Mutations in a nanobody against a FeoA-like domain

The target was the ferrous iron transporter FeoA-like domain-containing protein.

Target sequence: MKIPLSEVKKGETVKVNCVSCGFGLIKRLSSLGLYNGSDIKVIKNDSRGPLILKVLNSKIAIGRGQARKIIVEK

Starting nanobody, numbered sequentially along the chain: QVQLVESGGGLVQAGGSLRLSCAASGRTSIIYAMGWFRQAQGKEREFVATIFSEGGDTYYTNSVKGRFTISRDDATNTVYLQMNSLKPEDTAIYYCAANLDPEFYIIDGAEGYDYWGQGTQVTVSS

Structure prediction before any mutation:
Amino acid sequence: MKIPLSEVKKGETVKVNCVSCGFGLIKRLSSLGLYNGSDIKVIKNDSRGPLILKVLNSKIAIGRGQARKIIVEK
Amino acid sequence: QVQLVESGGGLVQAGGSLRLSCAASGRTSIIYAMGWFRQAQGKEREFVATIFSEGGDTYYTNSVKGRFTISRDDATNTVYLQMNSLKPEDTAIYYCAANLDPEFYIIDGAEGYDYWGQGTQVTVSS
Repeated sequence: MKIPLSEVKKGETVKVNCVSCGFGLIKRLSSLGLYNGSDIKVIKNDSRGPLILKVLNSKIAIGRGQARKIIVEK
Repeated sequence: QVQLVESGGGLVQAGGSLRLSCAASGRTSIIYAMGWFRQAQGKEREFVATIFSEGGDTYYTNSVKGRFTISRDDATNTVYLQMNSLKPEDTAIYYCAANLDPEFYIIDGAEGYDYWGQGTQVTVSS
């Protein structure tokens, strides 16, 4: 099931599936170590504030506007 | 256009406590998060804790959870790190850092922070 990253609930692990993302967003994700097929665990997704993700050994904050553009697969 | 000044470092015996302060000045309204990093001799700078301006959420590295508390005073634009139950392994230069970019950043990596203080030495003797 493909959904925006902004809709993934706390505690869920999903895979990046951003084949239709623009080149700029794809490049930004790769600079954070995220590629299509990468696993992301969402550790915080409240009604406001950024999403907090765990990717390998790093914690990443992503604004909700960007998270709406990133497609992931459960 | 943001300046960060740390204070409160010093020498303390193991098991003791210290409170670090980081005063922010300049265009502080653009600060999204403030945090602490530390660097022990011969090691890379490592993440300690951060606090977000909006909502006040906090994040800690595992080795300090339960012992260190980060807090913020909005009226003075000052962030504090209360360090309890100090261990010799906590010996390091502690740096205050600020993030101004709310779109993407690595919370627990130094590359995620735009402004840095000059550091304050914390030494924990056994």

All structures and binding changes were computational predictions, not measurements.

Under F104→Y + D108→Q, the predicted interface became weaker. In the binder's CDR3, F104 had rested against target L25, R28, L32, I62, Q66 and I70, while D108 hydrogen-bonded to the target K59 backbone. A hydroxyl may suit that largely nonpolar patch poorly, but the candidate could not be placed reliably.

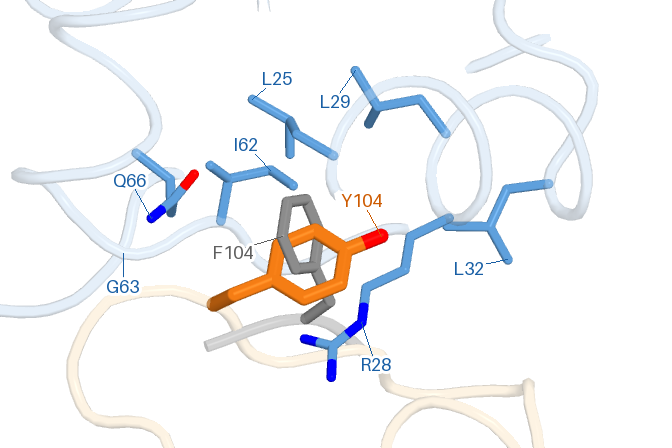
F104→Y near target L25, R28, L32 and I62, with the old side chain gray, the new one orange and target residues blue. These views use one predicted model apiece and draw its polar contacts as dashes; the description keeps to bonds found in a majority of the models.

Once F104→W + Y105→N + I107→V + D108→G was introduced, the modelled interaction was undermined. Binder Y105 and I107 had paired through their backbones with target strand residues A61 and K59. Asparagine and glycine may have destabilized this extended segment, although the new pose was uncertain.

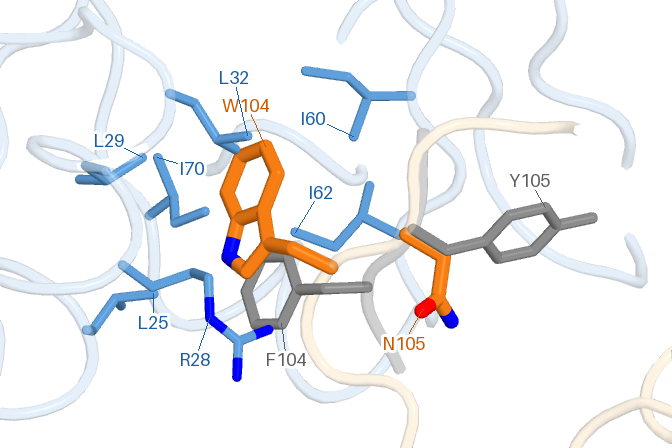
F104→W + Y105→N beside target L25, L32, I60 and I62.

With I107→Y + D108→E, the candidate was predicted to rank below the baseline as a binder. Binder I107 had lain across target I52, K59, I60 and A61, with D108 alongside. Larger side chains may have crowded this surface, but no dependable pose showed it.

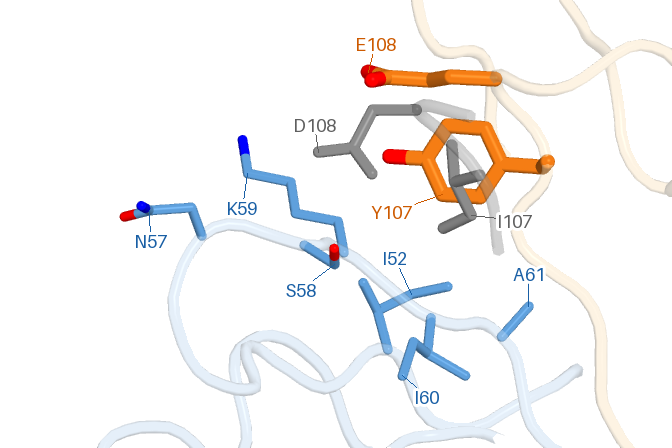
I107→Y + D108→E beside target I52, S58, K59 and A61.

The predicted effect of F104→D + I107→P was weaker binding. The new contacts were unresolved, but aspartate is costly to bury among leucines, and proline lacks the amide hydrogen that pairing with the target K59 backbone may require.

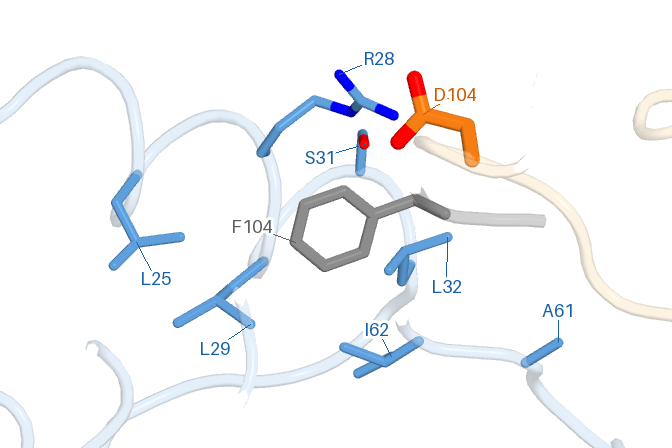
F104→D, overlaid on the earlier pose, near target L25, R28 and L32.

Following E103→A + F104→G + Y105→F + G109→E, the candidate was expected to bind about as tightly as the baseline, which was retained. Binder G104 only grazed the target, and D108 lost its hold on target K59. However, F105 kept the backbone bond to target A61, and P102 took over the one to target G63 from position 103. This pairing may have helped the loop tolerate losing the F104 ring.

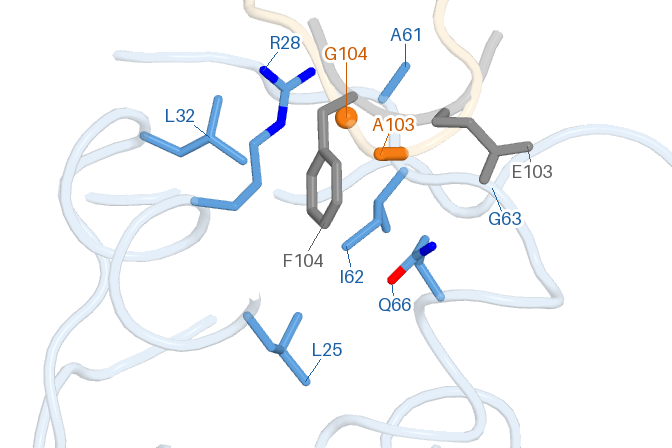
F104→G + E103→A near target R28, L32, G63 and Q66.

Under G55→R + Y59→F + F104→Y + Y105→E, the computed interface weakened. In CDR2, G55 had made no steady contact and Y59 had touched target I52; in CDR3, Y105 had covered target A61. Tyrosine at 104 again accompanied an unreliable pose, but any of the mutations could have contributed.

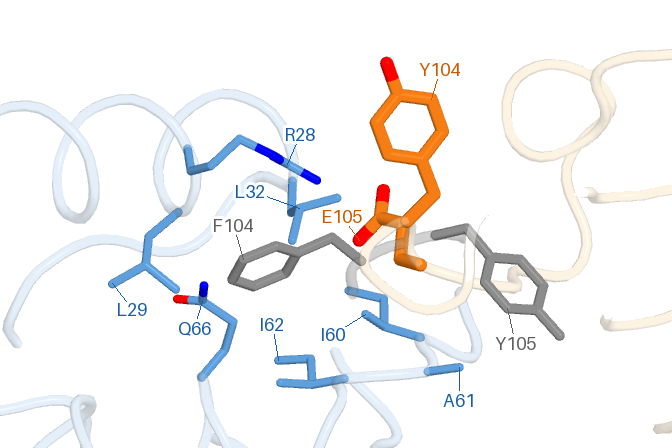
F104→Y + Y105→E, overlaid on the earlier pose, near target L32, A61 and I62.

Once G55→E + F104→I was made, the predicted interaction was strengthened, and this candidate became the baseline. Binder E55 formed a salt bridge with target K44, despite lying near the like-charged D46. I104 nestled against target R28, L32, I60 and I62 and hydrogen-bonded to R28 through its backbone, while binder D101 lost its salt bridge to that arginine. Either the new charge pair or the aliphatic fit could explain the gain.

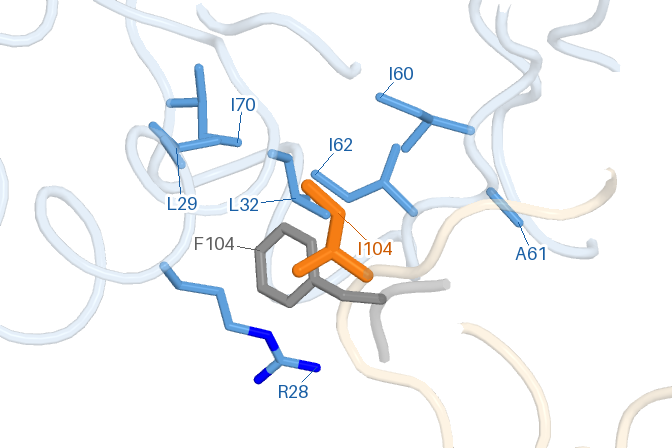
F104→I among target R28, L32, I60 and I62.

With E55→I + D57→S, the candidate was expected to rank above the baseline as a binder, and it was carried forward. Both acids had paired with target K44 while sitting close to target D46. I55 now lay against target R48 and G49, S57 made only slight contact, and the binder T58 backbone bonded to K44. Added packing and reduced repulsion plausibly outweighed the lost salt bridges.

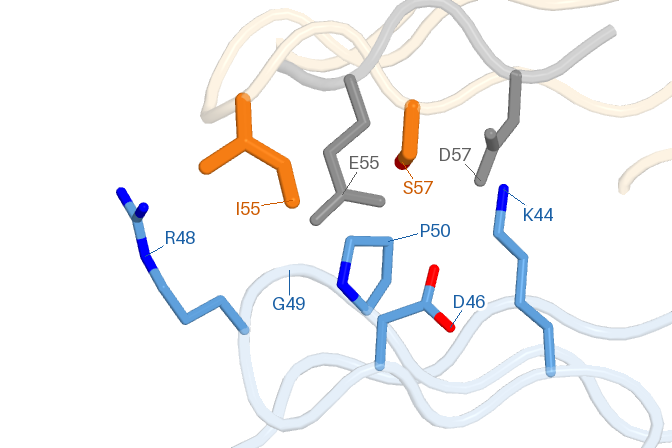
E55→I + D57→S near target K44, D46, R48 and G49.

The computed effect of F52→N + E54→D was much weaker binding. Binder F52 had covered target P50 and A61, whereas N52 reached only P50, and D54 lost the faint contacts of E54. Removing the ring from this nonpolar surface was the more probable cause.

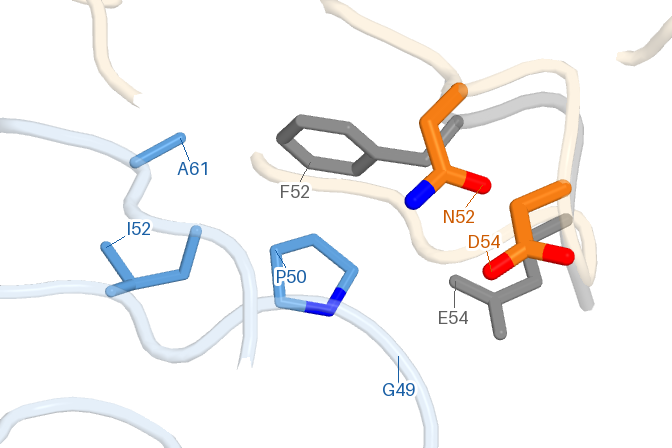
F52→N + E54→D near target G49, P50 and A61.

Following S57→T + P102→N + I104→V + D108→S, the candidate was predicted to bind less tightly. T57 leaned on target K44, while N102 and V104 kept their predecessors' contacts. The clearest loss was at S108, which gave up both the packing against target S58 and the hydrogen bond to the K59 backbone.

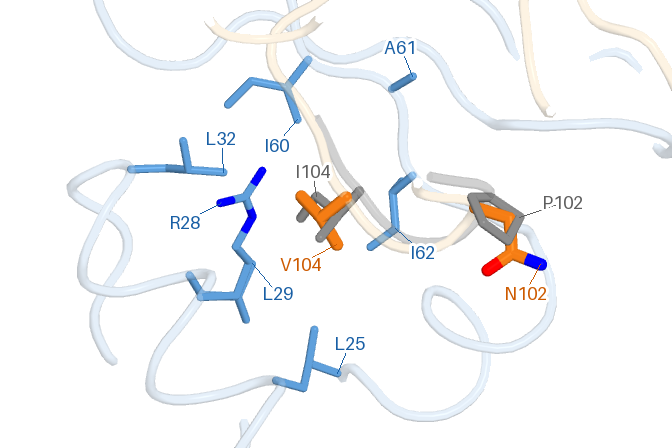
I104→V + P102→N with target R28, L32 and I62.

Under Y32→W + I55→D, the modelled interface became neither stronger nor weaker, and the baseline stood. In CDR1, W32 touched target P50 as tyrosine had. D55 gained a salt bridge to target K44, perhaps offset by its proximity to target D46, lost packing against R48 and loss of the binder T58 hydrogen bond.

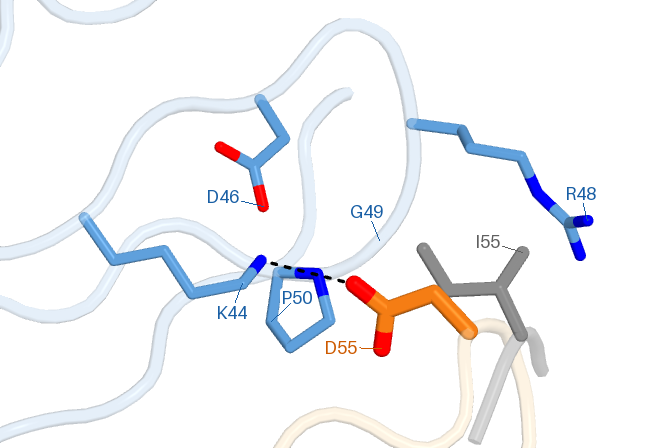
I55→D near target K44, D46 and G49.

Once F52→V + I55→F was introduced, the computed interaction was weakened. F55 kept the contacts with target R48 and G49, but V52 scarcely reached P50 and A61, and binder I107 lost contact with target I52 and I60. This again suggested that position 52 needed a large side chain.

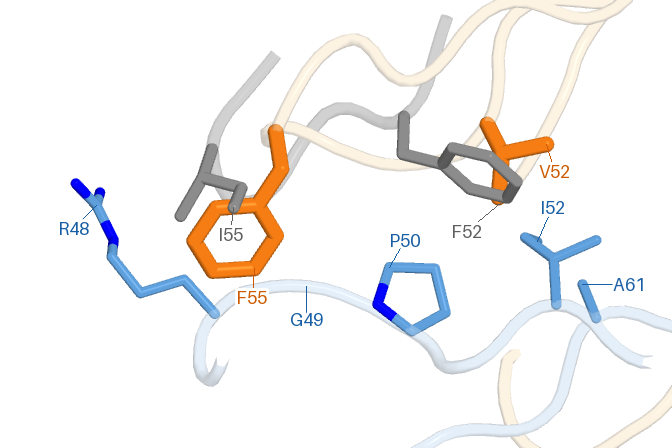
I55→F + F52→V near target R48, G49, P50 and A61.

With E54→D + I55→G + E103→D + Y105→V, the candidate was predicted to bind less well than the baseline. D103 and V105 preserved the backbone bonds to target G63 and A61, and D103 added a salt bridge to target R28. G55, however, surrendered most of the packing against target R48 and G49, which may have cost more.

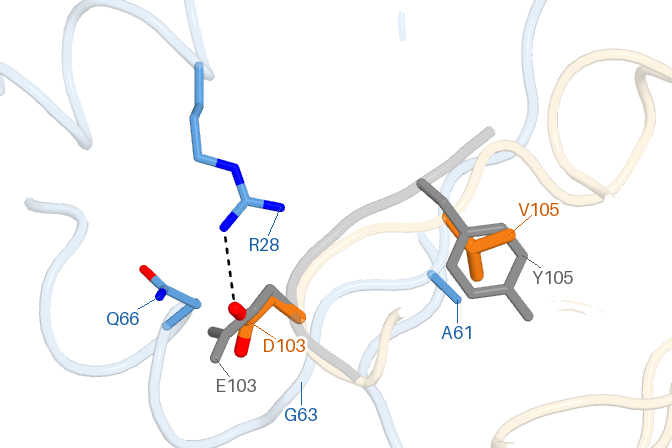
E103→D + Y105→V near target R28, A61, G63 and Q66.

The effect of E103→D + Y105→M + I107→V + G109→K was predicted to be stronger binding, and these mutations entered the baseline. D103, M105 and V107 kept their backbone bonds, although the latter two packed less extensively. Unlike glycine, K109 hydrogen-bonded to the target N57 backbone, and binder E54 and S57 settled against target P50. These additions may have driven the improvement.

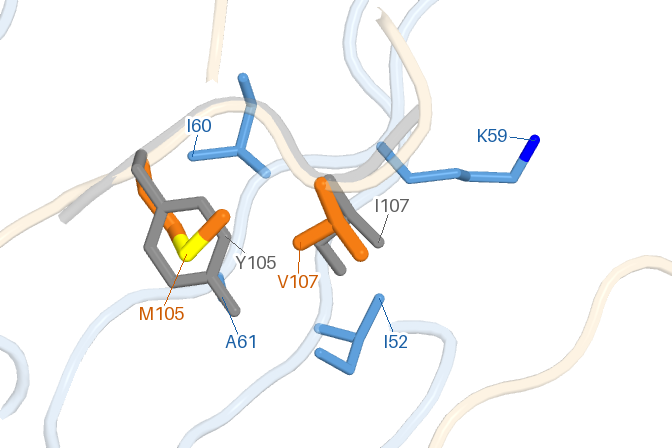
I107→V + Y105→M beside target I52, K59, I60 and A61.

Following S57→K + I104→V, the nanobody was expected to bind less tightly. Binder K57 gained a salt bridge to target D46 and a hydrogen bond to the P50 backbone, but V104 lost the backbone bond to target R28 and contact with I62. The smaller side chain may have fitted less well, or lysine may have been unfavorable beside target K44.

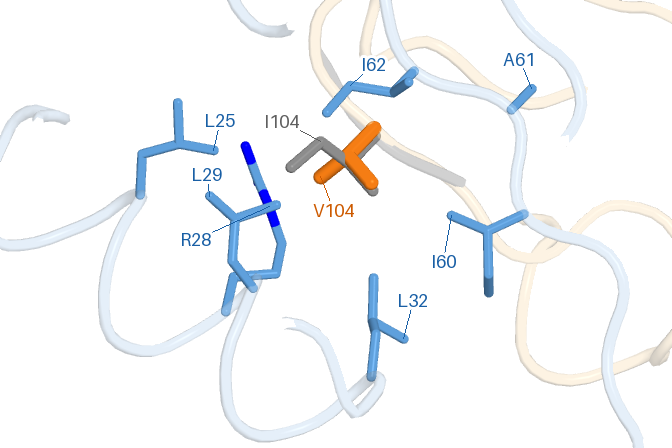
I104→V among target R28, L29, L32 and I62.

Under Y32→D + Y59→I, the predicted interface became weaker. Binder D32 lost a light touch on target P50 and G63, and I59 still met target I52 but no longer K59. Binder E54 and S57 also slipped off P50, and I104 lost its bond to target R28, suggesting that one or both tyrosines supported the wider interface.

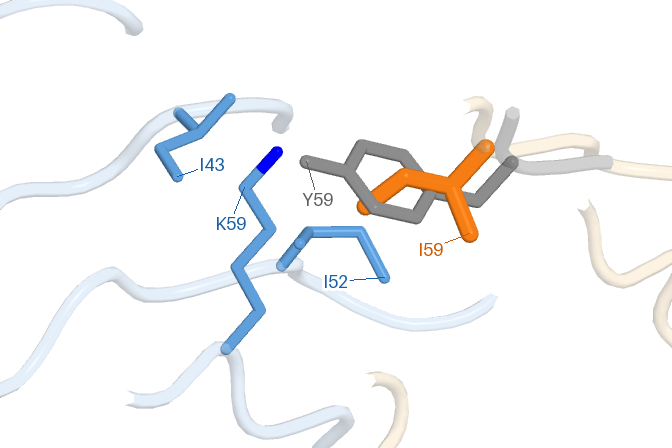
Y59→I near target I43, I52 and K59.

Once D101→S + D103→G was made, the modelled interaction was strengthened, and the candidate replaced the baseline. S101 gave up a salt bridge to target R28 that D101 had regained. G103 lost contact with target Q66 but kept the backbone bond to G63, which binder E54 now also touched. These contacts did not readily explain the gain.

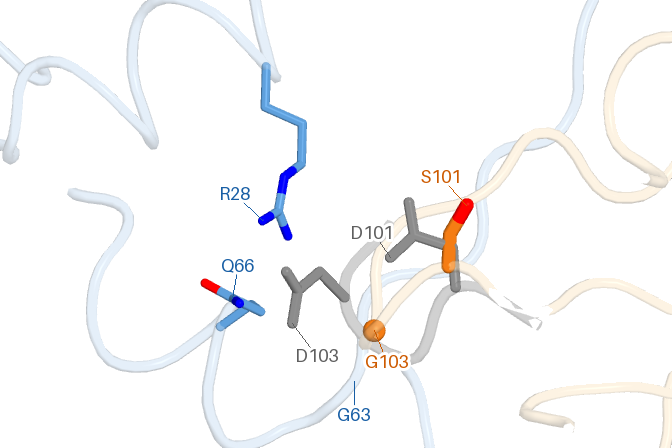
D103→G + D101→S near target R28, G63 and Q66.

That candidate was the best overall and was predicted to bind far better than the starting nanobody, with a confidently modelled interface. It carried G55→I + D57→S + D101→S + E103→G + F104→I + Y105→M + I107→V + G109→K.

Final sequence: QVQLVESGGGLVQAGGSLRLSCAASGRTSIIYAMGWFRQAQGKEREFVATIFSEIGSTYYTNSVKGRFTISRDDATNTVYLQMNSLKPEDTAIYYCAANLSPGIMIVDKAEGYDYWGQGTQVTVSS

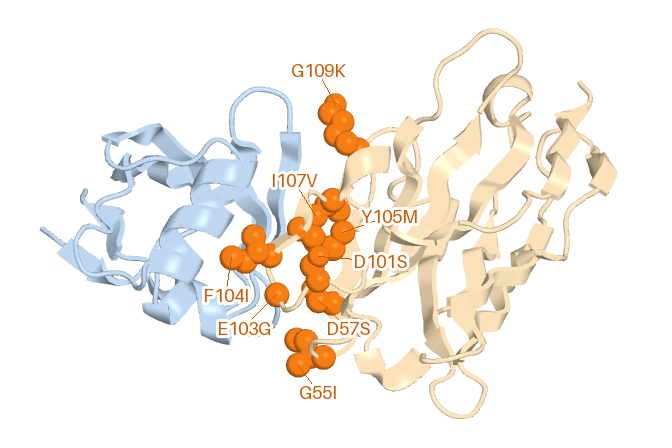
The final complex, with the target pale blue, the binder pale orange and side chains differing from the start as orange spheres.

Overall, the predictions favored a CDR3 whose backbone at 103, 105 and 107 paired with target G63, A61 and K59, a role open to several side chains. Around it, they favored isoleucine at 104 and 106 against target L32, aspartate at 108 to engage target K59, and lysine at 109 to reach target N57. In CDR2, they favored phenylalanine at 52 over target P50 and A61, tyrosine at 59 against target I52, isoleucine at 55 beside target R48 and G49 (though aspartate was tolerated), and a small neutral residue at 57. Because mutations always came in groups, each preference remained an inference. The predictions argued most against shrinking binder F52, and also disfavored candidates that replaced D108, put tyrosine, tryptophan, aspartate or valine at 104, or put proline or tyrosine at 107.